# Reshaping a minibinder for a Tatumella receptor subunit

The target is the nicotinic acetylcholine receptor subunit beta from Tatumella.

Target sequence: MMEQHLEYSNAIAMLSREEAYSESFTTNERISERLERFRTGLVHIITEILPEHDTQKEYHWLSALLHLLEMTQIDLAKEIRRECEQ

Starting binder: MSEIEEKYEEVRERLRDEDLSRSERIRLYSAHMLLGGFGGVIEDLEERGSERAGRLKERFLEDIEVVMDVERDSDEIIERFEEIKDEMIDIVRE

The predicted pose of the binder on its target:
């Protein structure tokens, strides 16, 4: 488990500022990248911020949100694959 | 600036409040992440030309307010965003 403490707002800021670096991506590539950065930030909060405090309610919420995000990524990958299989 | 970018910056500014409870802070962070992630996806789909994405954006912004309300049940919120996710994926098929 990573125990480094990083400010939550810094992880979130990465999602916004890196949008400019995806100008050459197709729409599907940009969508995939946005979701992966979201997942990375959420995992960071769950693993590094929550373990310092016993907050079962917040853990439940963030875990459910992470699960929703992971299902979204799976579904998106399936649709992208279908588009590529003409 | 788009409505999603405006809300994103609004939430970022609210996160500077030192008096937020832990629950309030986590809900605002969650809203911020959703605005950057799902919000970004919805805007990309709208830019591709989807009118469905434009209507989804309105629903998404309404449900973001629910995320930020700490008195709202988290299971209800997940249910709302499962529906948003399903619609996003349907739009990708377009």

All structures and binding effects described here are computed, not measured.

## 1. Position 33

With tryptophan in place of the binder's Met33, predicted binding is weaker than in the parent, here the starting design. Methionine lies against target Phe38, Leu42 and Ile45. Tryptophan trades Ile45 for Leu65 and Leu69 and hydrogen-bonds to the target's Phe38 backbone, but neighbouring binder residues lose contacts. The rigid ring may be too bulky for this patch.

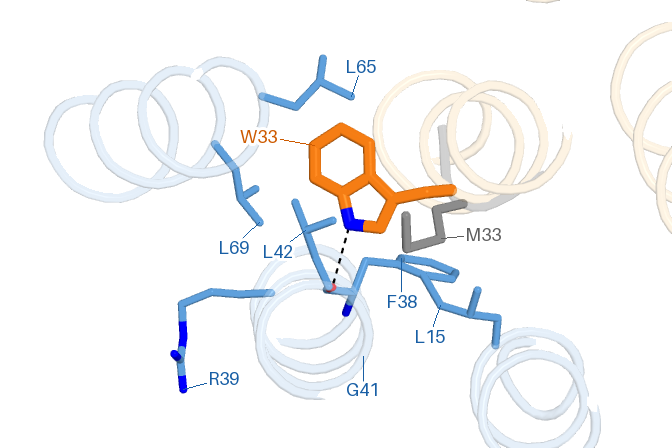
Tryptophan in place of binder Met33 near target Phe38 and Leu42, with the old side chain gray, the new one orange and target residues blue. Dashes in these pictures mark polar contacts in a single prediction; the description keeps to bonds found in a majority of the models.

## 2. Positions 22, 30 and 78

This candidate puts methionine in place of Arg22, arginine in place of Ser30 and leucine in place of Ile78, and probably binds far more loosely than the parent. Residue 22 leaves target His53 and Thr55 for His5, residue 30 loses its hydrogen bond to target Trp61, and residue 78 loses target Leu65. Any of these could contribute.

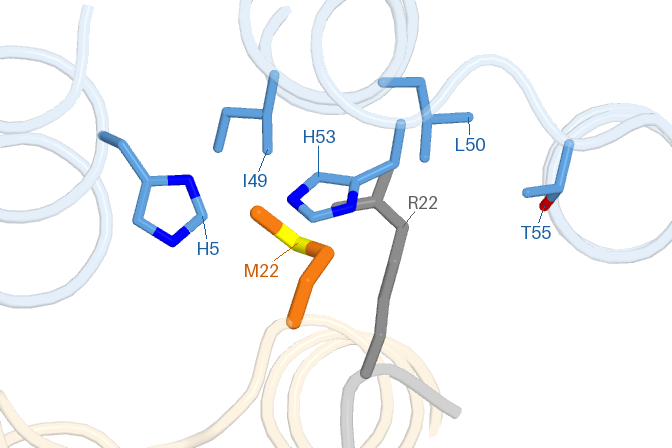
Methionine in place of binder Arg22, with target His5, His53 and Thr55.

## 3. Position 78

Consider lysine in place of Ile78. Predicted affinity falls sharply. From the binder's fourth helix, isoleucine nestles against target Trp61, Ala64 and Leu65, whereas lysine only grazes the first two. A charged, flexible chain is probably a poor substitute for a branched hydrocarbon on this nonpolar surface.

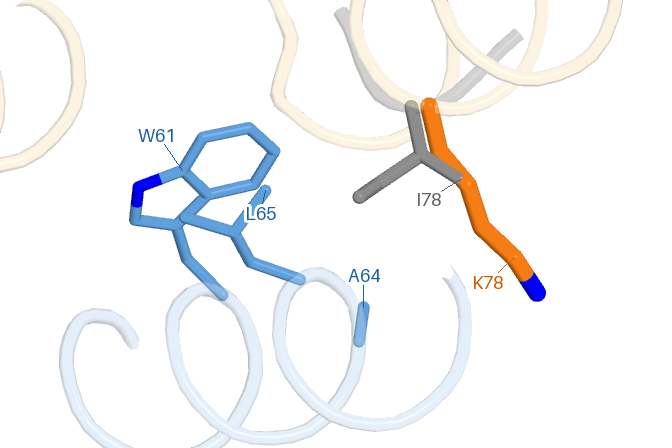
Lysine in place of binder Ile78, with target Trp61, Ala64 and Leu65.

## 4. Positions 22, 33 and 67

If glutamine goes in place of Arg22, isoleucine in place of Met33 and leucine in place of Val67, the parent is expected to remain the better binder. Gln22 hydrogen-bonds to target Glu58, while binder Ser23 loses its own bond to that residue. Ile33 no longer reaches target Ile45, and Leu67 keeps valine's contact with target Trp61. The effects cannot be separated.

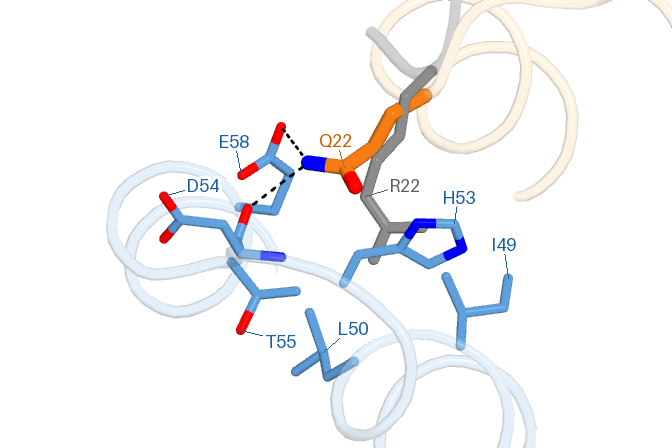
Glutamine in place of binder Arg22, with target His53, Thr55 and Glu58.

## 5. Positions 33 and 38

With tryptophan in place of both Met33 and Phe38 of the binder, modelled binding is much weaker than in the parent. Trp33 keeps methionine's partners and adds target Ile12. Trp38 retains target Phe38 and Thr72 but exchanges Leu35 for Leu69. The drop exceeds that for Trp33 alone, suggesting that a second large ring further crowds the binder's second helix against the target.

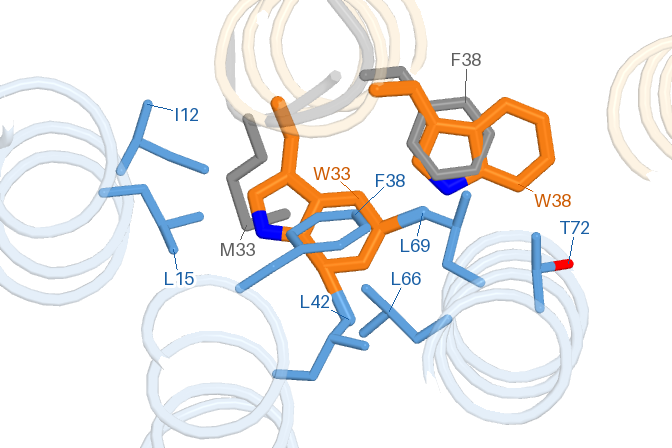
Tryptophans in place of binder Met33 and Phe38, with target Ile12, Phe38, Leu69 and Thr72.

## 6. Positions 44 and 89

A candidate with tryptophan in place of Asp44 and tyrosine in place of Ile89 is probably far looser than the parent. Trp44 hydrogen-bonds to target Asn28 but gives up a salt bridge to target Arg34. Tyr89 bonds to the target backbone at Met71 and Thr72 but loses Leu76. The whole binder shifts, and the new hydrogen bonds apparently cannot offset the disruption.

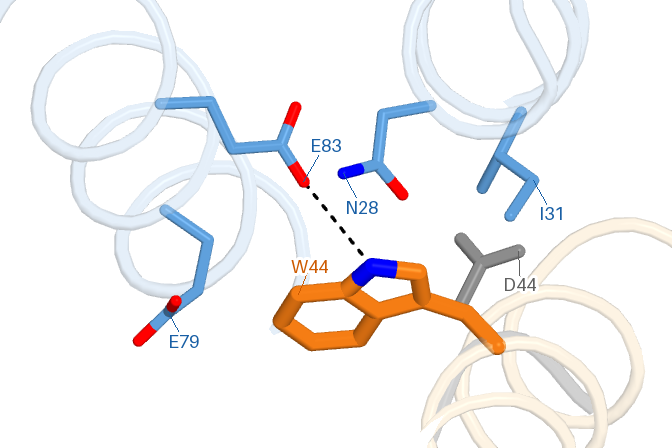
Tryptophan in place of binder Asp44 near target Asn28 and Ile31, with the old binder laid onto the new pose.

## 7. Position 29

Take leucine in place of Tyr29. Predicted affinity rises, and this candidate becomes the parent. Tyrosine touches only target Tyr8, while leucine keeps that contact and also reaches Ile45. Binder Leu15 meets target Ile12 as well. The smaller, wholly nonpolar side chain seems to fit better between the target's helices.

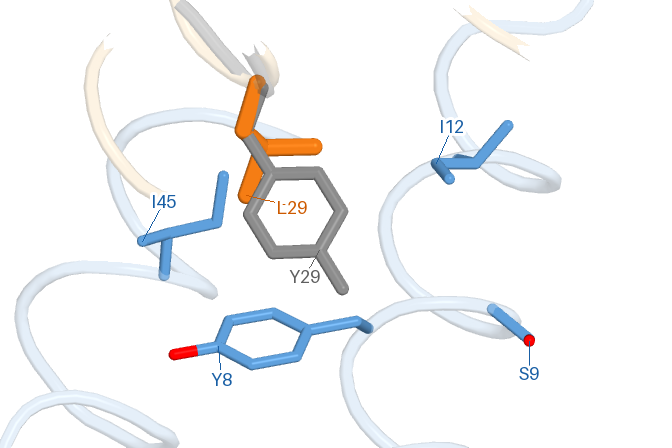
Leucine in place of binder Tyr29, with target Tyr8, Ile12 and Ile45.

## 8. Position 44

If alanine goes in place of Asp44, the new parent is predicted to stay ahead. Aspartate rests against target Arg30 and forms a salt bridge with Arg34, whereas alanine touches only Ile31. Losing a negative charge beside two arginines is the likely cost.

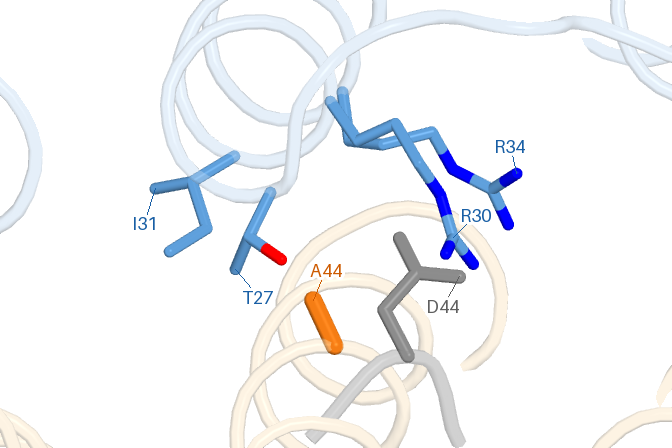
Alanine in place of binder Asp44, with target Arg30, Ile31 and Arg34.

## 9. Positions 33 and 92

With leucine in place of Met33 and histidine in place of Val92, computed binding is stronger than in the parent. Leu33 keeps target Phe38 and Leu42 and gains Gly41, though it lets go of Leu15 and Ile45. His92 preserves the contact with target Leu76 and adds a hydrogen bond to Asn28. Either swap could supply the gain, and both pass into the next parent.

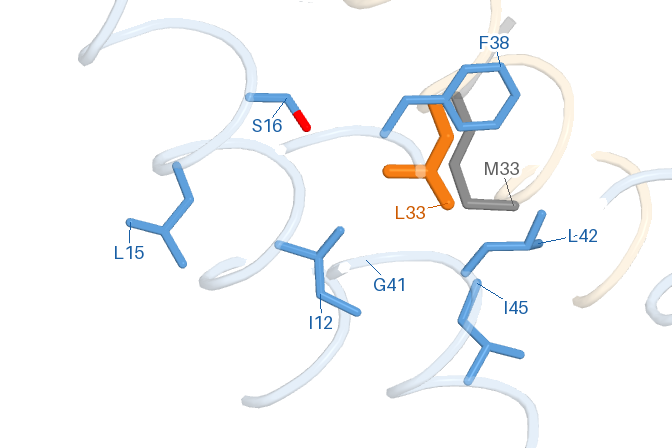
Leucine in place of binder Met33, with target Phe38, Gly41 and Leu42.

## 10. Position 77

Valine in place of Ile77 gives binding that is probably indistinguishable from the parent's. Both side chains lean on target Trp61, so isoleucine's extra carbon appears dispensable. The parent keeps Ile77.

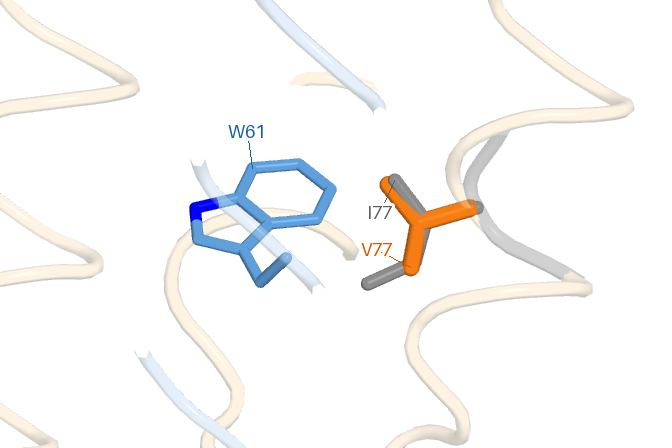
Valine in place of binder Ile77, beside target Trp61.

## 11. Position 93

Consider asparagine in place of Arg93. Predicted affinity hardly moves, and the swap is not retained. Arginine forms a salt bridge with target Glu79 but also sits near the positively charged target Arg82. Asparagine still touches Glu79 while removing both attraction and repulsion, which may roughly cancel.

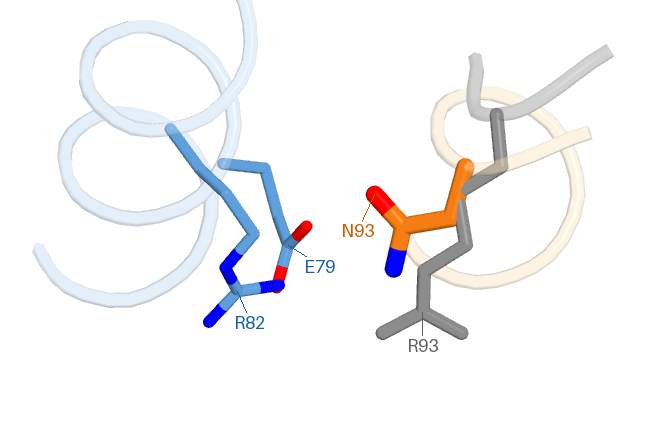
Asparagine in place of binder Arg93, with target Glu79 and Arg82.

## 12. Position 38

If serine goes in place of the binder's Phe38, the parent is expected to bind far better. The phenyl ring fills the space among target Leu35, Phe38 and Thr72, while serine merely brushes target Phe38. A small polar group probably leaves this largely hydrophobic site unfilled.

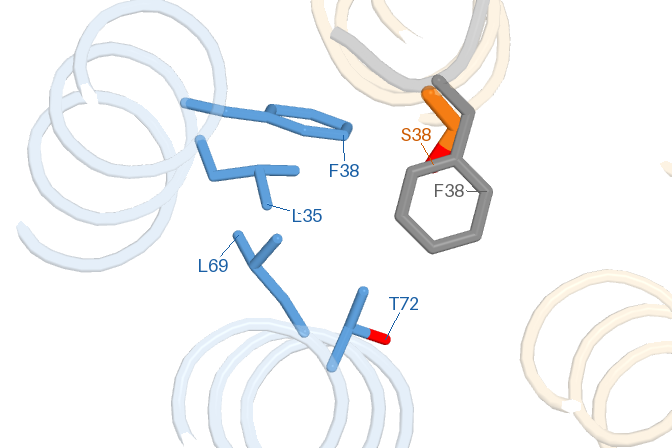
Serine in place of binder Phe38, with target Leu35, Phe38 and Thr72.

## 13. Position 44

With histidine in place of Asp44, modelled binding is weaker than in the parent. Histidine maintains the contacts with target Arg30 and Ile31 but makes no salt bridge to Arg34. Together with the alanine result, this suggests that charge matters here more than simply occupying the space.

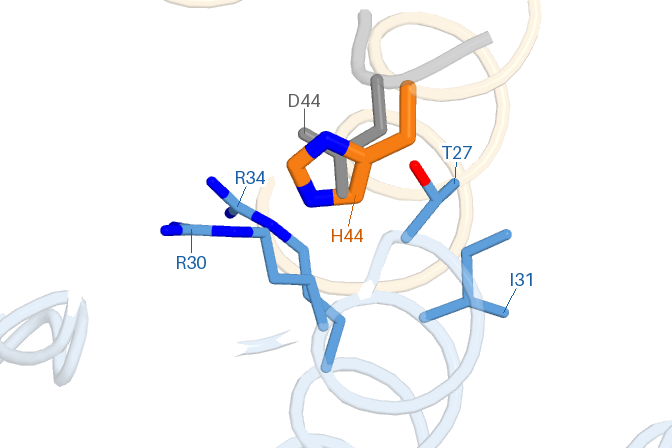
Histidine in place of binder Asp44, with target Arg30, Ile31 and Arg34.

## 14. Positions 85, 89 and 93

This candidate has phenylalanine in place of Lys85, tryptophan in place of Ile89 and tyrosine in place of Arg93, and is probably much looser than the parent. Phe85 and Trp89 still find target surface around Thr72, but the salt bridges from residue 85 to target Asp75 and from residue 93 to target Glu79 disappear. Binder Ser23 and Ser30 also lose their hydrogen bonds. Three aromatic rings seem ill suited to this acidic stretch, although no single swap can be blamed.

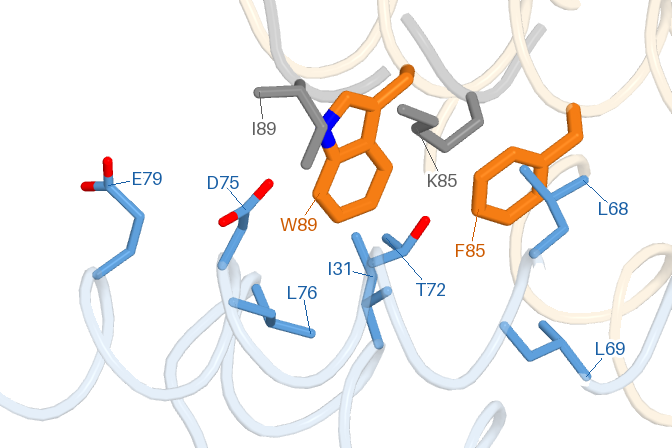
Phenylalanine in place of binder Lys85 and tryptophan in place of Ile89, with target Thr72, Asp75 and Leu76.

## 15. Positions 12, 15 and 22

Take tryptophan in place of Arg12, isoleucine in place of Leu15 and alanine in place of Arg22. Predicted affinity is essentially unchanged, so the parent stays. Trp12 gains a contact with target Ile12, residue 15 has no lasting partner before or after, and Ala22 loses arginine's contact with target Pro51. These changes may be minor or may offset one another.

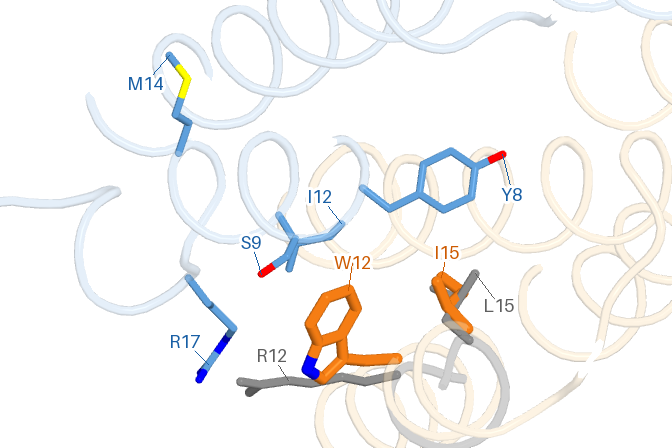
Tryptophan in place of binder Arg12 and isoleucine in place of Leu15, with target Tyr8 and Ile12.

## 16. Positions 8, 22 and 82

If glutamate goes in place of Tyr8, histidine in place of Arg22 and arginine in place of Glu82, the binder is predicted to outperform its parent, and all three swaps are kept. His22 leaves target Pro51 to hydrogen-bond with target Tyr8 and settle against His53, Thr55 and Glu58. Glu8 gives up a faint contact with target Ser16, to which binder Arg12 now hydrogen-bonds. Residue 82 touches target Leu68 either way. His22 offers the most visible explanation, but it is not tested alone.

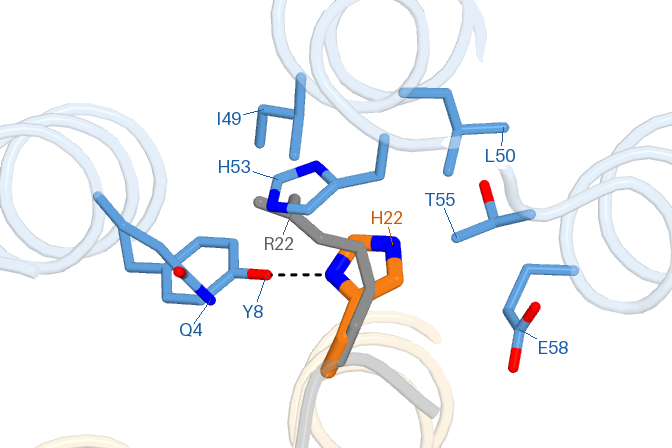
Histidine in place of binder Arg22, with target Tyr8, His53, Thr55 and Glu58.

## The resulting design

Candidate 16 is the best overall, with a confidently modelled interface and far better predicted binding than the start. It differs from the start at Glu8, His22, Leu29, Leu33, Arg82 and His92.

Final binder: MSEIEEKEEEVRERLRDEDLSHSERIRLLSAHLLLGGFGGVIEDLEERGSERAGRLKERFLEDIEVVMDVERDSDEIIERFREIKDEMIDIHRE

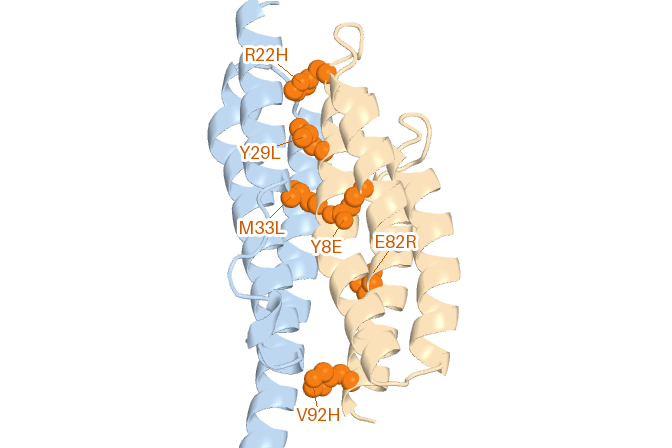
The final complex, with the target pale blue, the binder pale orange and side chains that differ from the start as orange spheres.

## What this target wants

The predictions favor well-fitted nonpolar side chains on the binder's second and fourth helices. Phenylalanine at 38 fills the site by target Leu35 and Phe38, isoleucine at 78 covers target Trp61 and Leu65, and leucine at 29 reaches target Ile45. Position 77 accepts isoleucine or valine. Leucine at 33 belongs to a favored pair of swaps.

Around this core, they favor aspartate at binder position 44, facing target Arg34. Histidines at 22 and 92 add hydrogen bonds to target Tyr8 and Asn28, and Lys85 pairs with target Asp75, though their individual worth is unresolved. Position 93 can do without its charge.

The predictions argue against serine at 38, lysine at 78, losing the charge at 44, and tryptophan at 33 or a cluster of aromatics at 85, 89 and 93. On this target, matching size and charge appears to count for more than adding bulk.